# Shaping a nanobody against mouse MAGE-B16

The starting design is a nanobody (VHH) with no reliably placed position on its target, the MAGE domain of mouse melanoma-associated antigen B16. All structures here are computer models, and the outcomes drawn from them are predictions, not measurements.

Target sequence: VDGKVDFLVNYMLYKYQVKEVMSMNDIMTLIVREDEDRFHEILMRASERMEMVFGLDVKEVDPINHCYALFIKLGLTYDGMRNDEYSFPKTGLLILILGVVFMKGNRATEEEIWEVLNPMGIYAGMTHFMFGDPRELITDEFVREQYLEYQPIANSDPIQYEYVWGLRAKAETSKMRVLEFVAKVHGSDPTVFLSQYEEA

Starting nanobody: DVQLVESGGGLVQAGGSLRLSCAASGFSFSEYYMYWGRQAPGKGREWVSGIFEVPGITAYAKSVKGRFTISRDNAKNTLYLQMNNLKPEDTALYYCARLSFGYGSYPYWGQGTQVTVSS

In silico complex, binder last:
Amino acid sequence: VDGKVDFLVNYMLYKYQVKEVMSMNDIMTLIVREDEDRFHEILMRASERMEMVFGLDVKEVDPINHCYALFIKLGLTYDGMRNDEYSFPKTGLLILILGVVFMKGNRATEEEIWEVLNPMGIYAGMTHFMFGDPRELITDEFVREQYLEYQPIANSDPIQYEYVWGLRAKAETSKMRVLEFVAKVHGSDPTVFLSQYEEA
Amino acid sequence: DVQLVESGGGLVQAGGSLRLSCAASGFSFSEYYMYWGRQAPGKGREWVSGIFEVPGITAYAKSVKGRFTISRDNAKNTLYLQMNNLKPEDTALYYCARLSFGYGSYPYWGQGTQVTVSS
């Protein structure tokens, strides 16, 4: 069952790349096979991984023919996908970084970001199979896409820098929606973070 | 137990070729995304190439695209990496990995096989 969940995640990533819907019949035939009584469990667990890791929602878009498609979470318009090669959606990492910035008081240092990412196997200076160069992705691409801003910390000596939400993040999503995502990833209710919850 | 055993490494001159193999056991090989990574001296681990069983999609790091070819034989539970036109910067310990996409999941990888490319 765990192997079939991973297999379905791979299938979903492929269908997202090629912009095709997925039929229940194909999922049953190709992936679930002899475990048909576990179809809903396998679909639910794969959908949760798509949401939490890749920032994509799985929705039934044709209830008559039981077809599913993937949509970018939280109102964002970015997934970091490249047309000239196979790549993985970057939206889940983006939402996580936005959440870290919010939880750290609406700003986070690069060190604070890496403290969250390192336990997940994502390191500065190491190429990641899904995210490529994670430092370049966060410090260059997310800034270039206007989701983050890089600015000096007031009165720091020597001068140090921090990240804040960029204008595109503020325009496309909300602190409450990001907090709900972070709480789900952390395994907590958003209300556990009461001060941030009231701000959102 | 999950086991990944790499082989086919060695010393080769620049411009040469090697074919790496990874024998997999202890899991349903055809249901997993498989990839090759490498670790050069003094560097972190680098993703090199990956392959999905369905629909047979392959992906490559820019540094190896056009020179390396990943493939798999699900009947033999074996992952392959054909490396052509090798360069000294390809010198590294090459390992195969089984990946799971989820929180708290980490790649399972083998001991690796050494590839050394002389100039």

Residues are numbered sequentially along each chain, not by an antibody scheme. Each variant swaps residues in the current lead, the best design so far.

## 1. G102L

Does leucine help at Gly102, a CDR3 residue with no dependable contacts in the unsettled starting complex?

The variant scores level with the start, which remains the current lead. The nanobody still has no clear placement, so this added hydrophobic side chain seems insufficient alone.

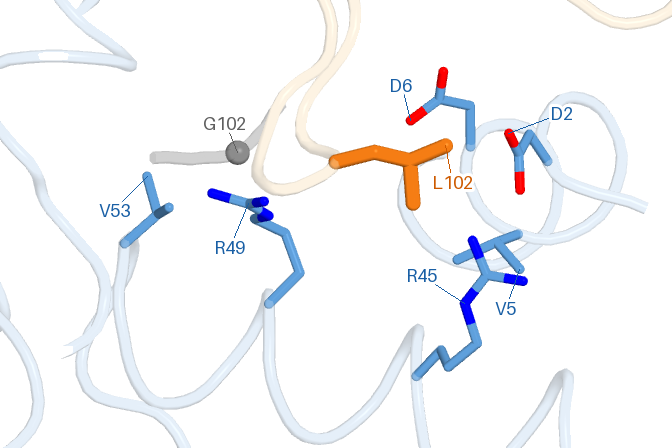
G102L is shown with the old side chain gray, the new one orange, and target residues, including Asp2, Val5 and Asp6, blue. These views use one predicted model apiece and draw its polar contacts as dashes; only those that persist from model to model count as bonds in the text.

## 2. E53A, G102L and P107V

With no established contacts to lose, what follows from combining G102L with E53A in CDR2 and P107V in CDR3?

Predicted affinity increases, and this becomes the current lead. Leu102 rests against the target's Asp2, Val5 and Asp6, Ala53 grazes target Asn10, and Val107 shares a backbone hydrogen bond with target Tyr197. Removing a charge and a rigid proline may let the loops settle, but no single swap can take the credit.

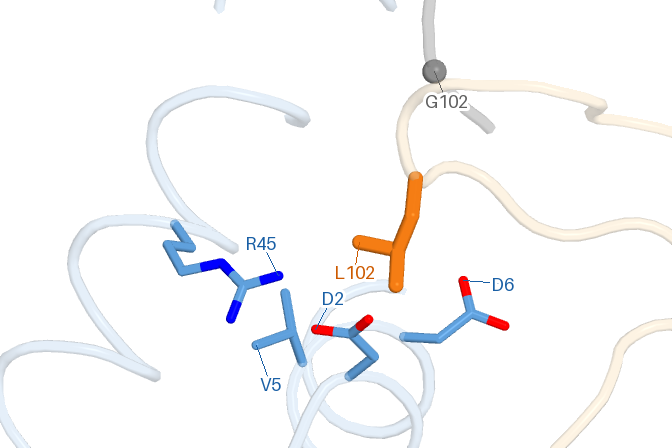
G102L appears near target Asp2, Val5, Asp6 and Arg45, with the old binder overlaid on the new pose.

## 3. S100K

Ser100 in CDR3 lightly touches the target's Asp6, so how does a positively charged lysine fare there?

Computed binding goes down, and serine stays. The complex loses its well-defined arrangement. Opposite charges can attract, but lysine may be too long for this spot.

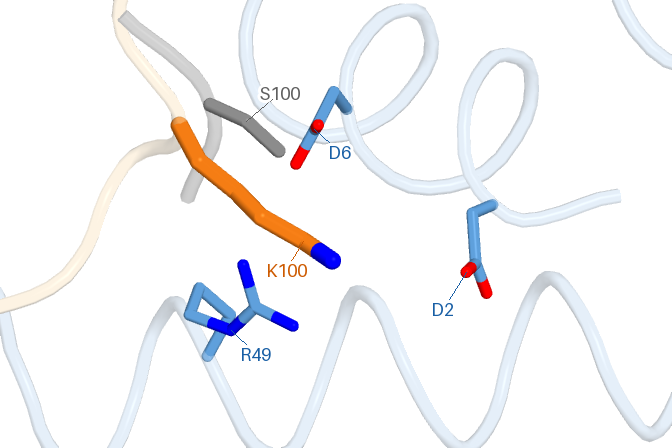
S100K is shown with target Asp2, Asp6 and Arg49.

## 4. V54L

Val54 in CDR2 lies against the target's Phe7; what does the slightly longer leucine do?

The prediction hardly moves, and the swap is not kept. Leu54 reaches target Phe7 and Tyr11 as the pose shifts. Binder Tyr33 meets target Tyr86, while binder Lys62 touches target Glu85 but nears the like-charged Arg82. Extra packing and repulsion may offset each other.

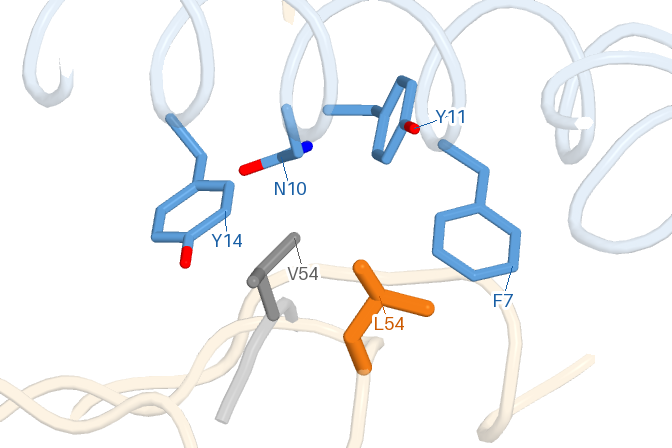
V54L is shown among target Phe7, Asn10, Tyr11 and Tyr14.

## 5. L99Q

What happens when polar glutamine replaces Leu99, a CDR3 residue leaning on the target's Phe129?

This variant comes out ahead in the prediction and becomes the current lead. Gln99 keeps the Phe129 contact. Elsewhere, binder Glu31 meets target Lys4, and binder Trp47 and Ala53 gain backbone hydrogen bonds to target Thr127 and Asn10, respectively. The benefit may be indirect, since position 99 gains no partner.

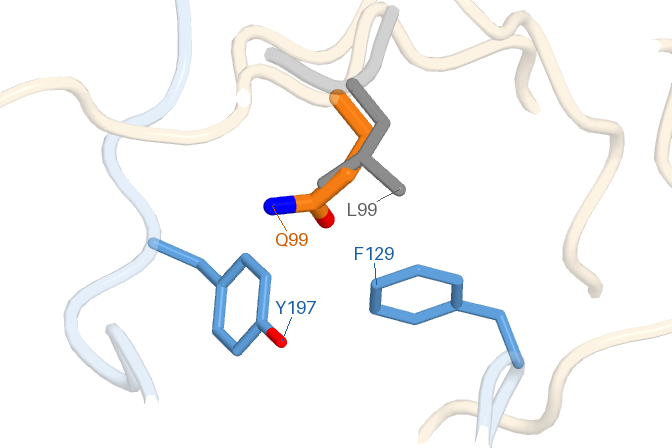
L99Q is shown beside target Phe129 and Tyr197.

## 6. G104H

Gly104 in CDR3 only brushes the target's Thr191; is histidine of use here?

The variant is probably inferior by the score, so glycine stays. His104 finds no lasting partner, and the pose shifts: binder Tyr33 and Tyr35 gain contacts while Glu31 and Tyr32 lose some. The loop may benefit from glycine's flexibility.

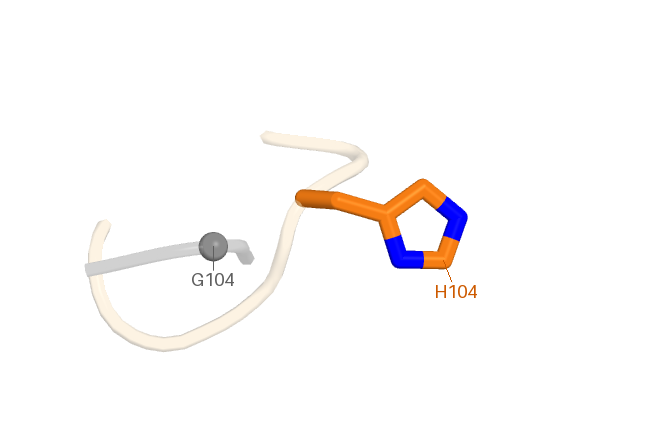
G104H is shown with the old binder overlaid on the new pose and no target residue near enough to draw.

## 7. S100N

Binder Ser100 now hydrogen-bonds to the target's Asp6; how does asparagine, another neutral polar residue, compare?

Predicted affinity decreases, and the swap is dropped. Asn100 makes a backbone hydrogen bond to target Arg49 in place of the Asp6 bond. In the shifted pose, binder Glu31 and Tyr32 leave target Gly3. Serine's short hydroxyl side chain probably fits a geometry that the longer amide cannot.

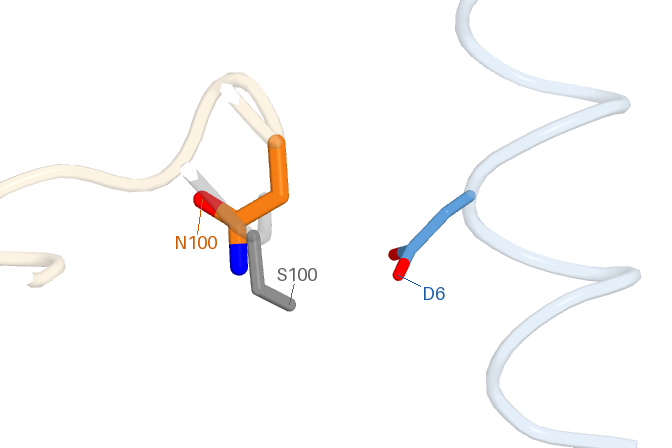
S100N is shown next to target Asp6.

## 8. A53S, T58M and L102H

Binder Ala53 contacts target Phe7 and Asn10, binder Thr58 skims target Tyr86, and binder Leu102 sits on target Asp2 and Val5. What do serine, methionine and histidine, respectively, do together?

Computed binding is about unchanged, and none is kept. Ser53 adds a hydrogen bond to Asn10, Met58 still only skims Tyr86, and His102 switches to target Arg49, touching and hydrogen-bonding to it. The pose shifts, and binder Phe101 loses backbone hydrogen bonds to target Asp6 and Arg49, so gains and losses may cancel.

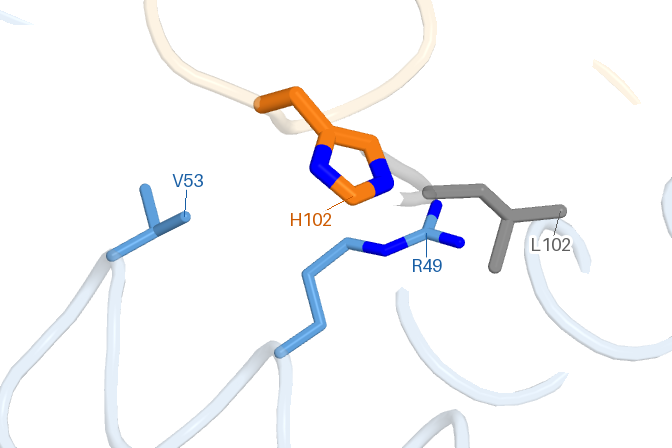
L102H appears near target Arg49 and Val53, with the old binder overlaid on the new pose.

## 9. V54F

Binder Val54 now lies against the target's Asn10, Tyr11 and Tyr14; what does an aromatic ring do there?

The variant scores far above the current lead and replaces it. Binder Phe54 nestles among target Phe7, Tyr11 and Tyr14. As the pose shifts, binder Tyr35, Pro55 and Phe101 meet target Phe129, Tyr14 and Leu13, respectively, though binder Leu102 loses contacts. A broad, flat ring likely fills this aromatic helix face better than valine or leucine.

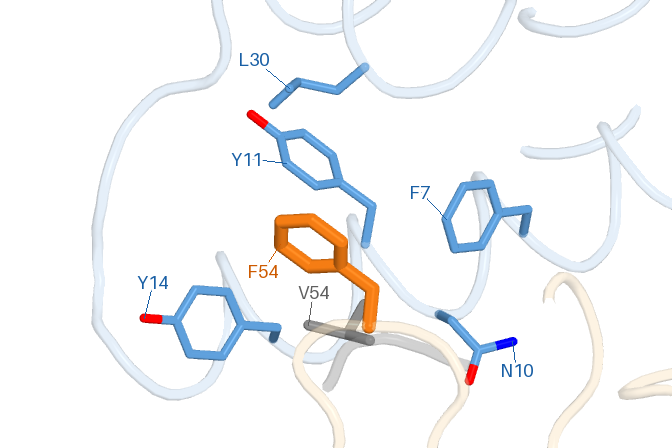
V54F is shown among target Phe7, Asn10, Tyr11, Tyr14 and Leu30.

## 10. E31K

Glu31 in CDR1 touches the target's Gly3, Lys4 and Phe7 and shares a backbone hydrogen bond with Phe7. Does reversing its charge matter?

The two designs roughly tie in the prediction, so glutamate stays. Lys31 keeps Gly3, Phe7 and the backbone bond, but loses Lys4 and approaches the target's positive Arg33. The backbone bond, available to either residue, may matter more than charge.

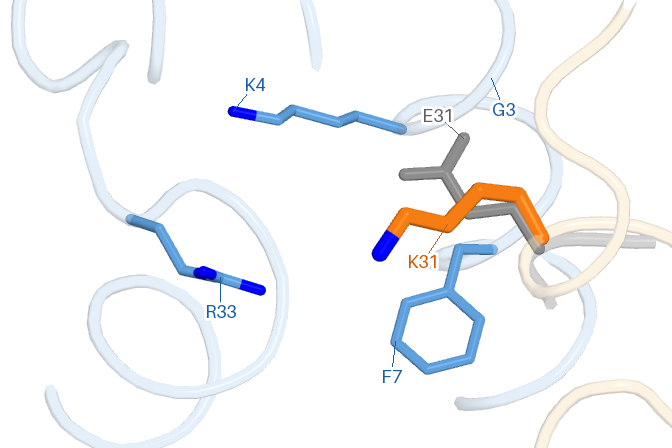
E31K is shown with target Gly3, Lys4, Phe7 and Arg33.

## 11. Y33I

Tyr33 in CDR1 presses against the target's Phe88 and Phe129; how does hydrophobic, branched isoleucine serve instead?

Computed binding goes down sharply, and tyrosine is retained. Ile33 contacts target Asn10 and Tyr86 instead, and the shifted pose pulls binder Glu31 and Tyr32 off target Gly3. Isoleucine presumably lacks the reach and flat surface to engage both phenylalanines.

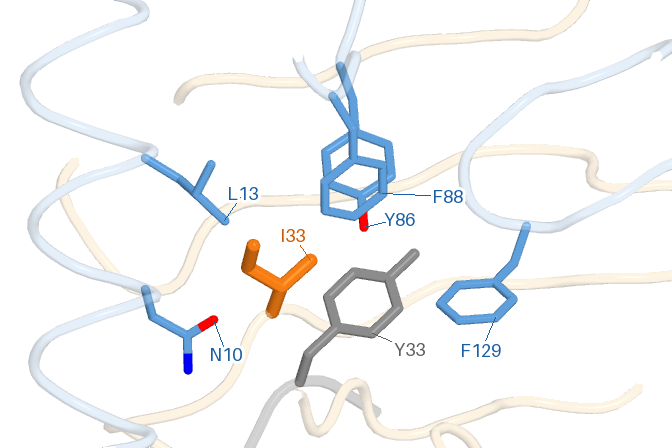
Y33I is shown with target Asn10, Leu13, Tyr86, Phe88 and Phe129.

## 12. S100D

What if aspartate replaces binder Ser100, which is still hydrogen-bonded to the target's Asp6?

The variant comes out behind in the prediction and is set aside. Asp100 makes a backbone hydrogen bond to target Arg49 but puts negative charge beside Asp6, and binder Phe101 loses its backbone bond to that residue. Repulsion likely adds to the cost of losing serine, which the predictions also prefer to lysine and asparagine.

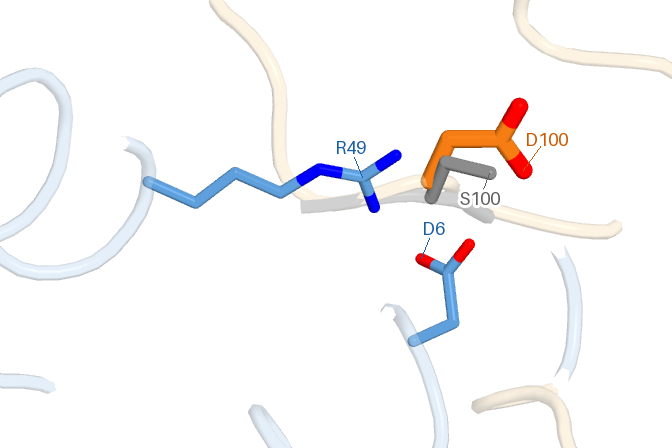
S100D is shown with target Asp6 and Arg49.

## 13. A53M, F54G and P55G

In CDR2, Ala53 contacts target Phe7 and Asn10, Phe54 contacts target Phe7, Tyr11 and Tyr14, and Pro55 touches that same Tyr14. How does a methionine followed by two glycines fare?

It scores far below the current lead, which stands. The nanobody adopts a different pose, with Met53 against target Asp6 and Phe7 and neither glycine holding a contact. Losing the ring and loosening the loop are plausible causes, though the three effects cannot be separated.

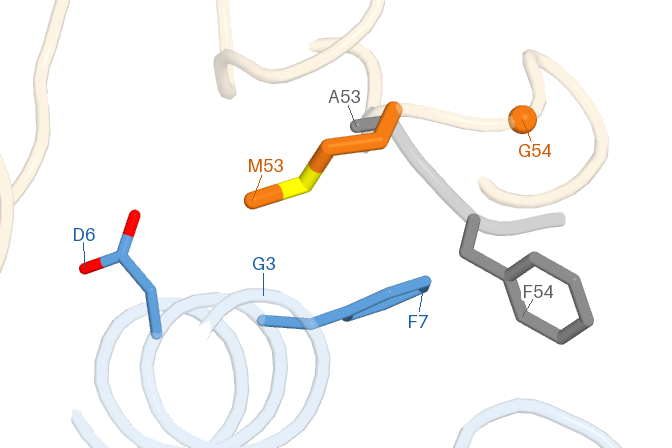
A53M and F54G appear near target Gly3, Asp6 and Phe7, with the old binder overlaid on the new pose.

## 14. Q99L

Binder Gln99 rests on the target's Phe129; what does restoring the original leucine do now?

Predicted affinity holds about steady, and glutamine stays. Leu99 also touches Phe129, while a shift in pose trades contacts elsewhere. Glutamine's earlier advantage seems to depend on context, fading now that binder Phe54 is present.

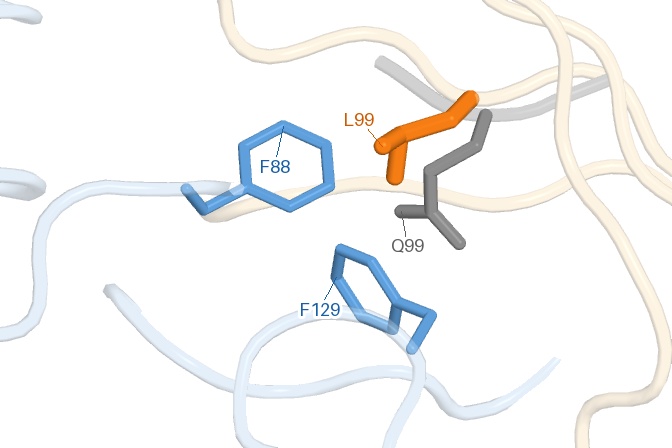
Q99L is shown beside target Phe88 and Phe129.

## 15. F29I

Phe29 in CDR1 has no consistent contact with the target; does isoleucine there change anything?

The variant is superior by the score and becomes the current lead. Ile29 has no steady partner either. Binder Trp47 gains a backbone-to-backbone hydrogen bond with target Thr127 and binder Tyr103 meets target Asp189, while binder Glu31 and Phe101 lose some packing. The swap may adjust CDR1's shape, but the contacts give no clear explanation.

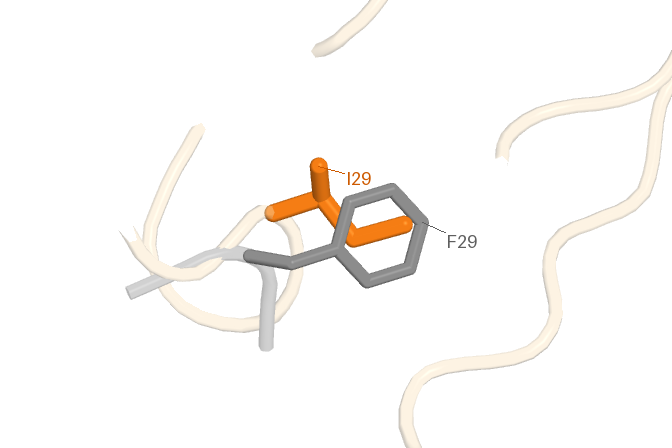
F29I is shown with no target residue close enough to draw.

## 16. A59N

Ala59 in CDR2 also lacks a regular target partner; what does asparagine bring?

Computed binding goes up, and the swap is kept. Asn59 lightly touches target Tyr86, Ser87 and Phe129. A longer polar side chain may suit this edge of the interface, although such faint contacts explain little.

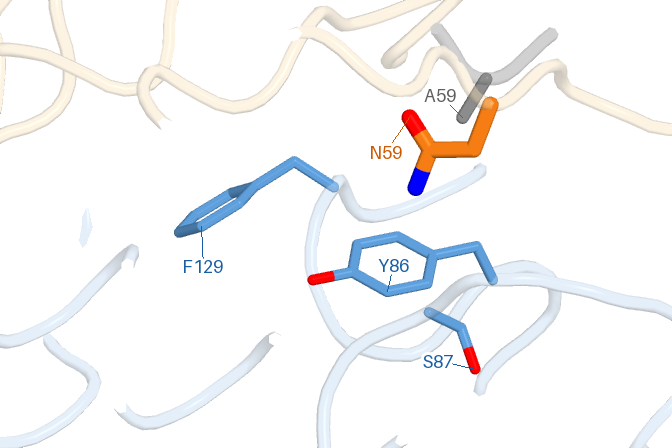
A59N is shown with target Tyr86, Ser87 and Phe129.

## The resulting design

Variant 16 is the best overall, carrying F29I, E53A, V54F, A59N, L99Q, G102L and P107V. It scores far above the start and has a confidently predicted interface.

Final nanobody: DVQLVESGGGLVQAGGSLRLSCAASGFSISEYYMYWGRQAPGKGREWVSGIFAFPGITNYAKSVKGRFTISRDNAKNTLYLQMNNLKPEDTALYYCARQSFLYGSYVYWGQGTQVTVSS

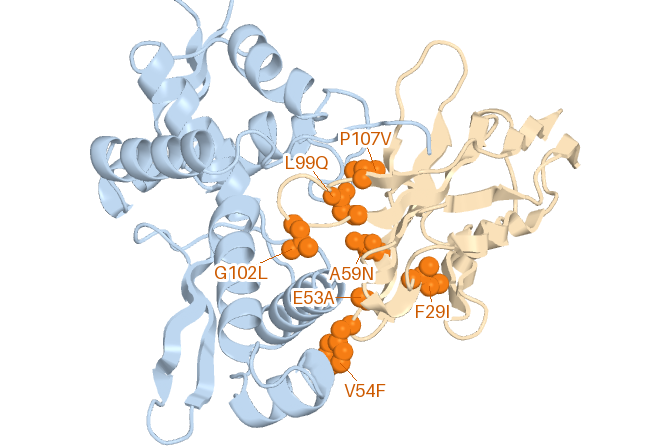
The whole final complex is shown with the target pale blue, the binder pale orange, and side chains that differ from the start as orange spheres.

## What this target wants from a binder

The predictions favor aromatic rings against two aromatic patches. Binder position 54 does best with phenylalanine, facing target Phe7, Tyr11 and Tyr14 and flanked by the binder's small Ala53 and rigid Pro55. Binder position 33 favors tyrosine against target Phe88 and Phe129, a patch also covered by binder Tyr35, Trp47, Phe52 and Phe101, none of which was varied.

In CDR3, the predictions favor a small, neutral serine at 100, hydrogen-bonded to target Asp6, while the neighboring Phe101 makes backbone bonds to target Asp6 and Arg49. Binder Ile29 and Asn59 help despite little direct contact. Position 31 tolerates glutamate or lysine, and position 99 accepts glutamine or leucine once binder Phe54 is in place.

The changes to avoid, by these predictions, are larger or charged residues at binder position 100, trading the ring at 33 for a branched side chain, rebuilding 53 to 55 with methionine and glycines, and probably histidine at 104.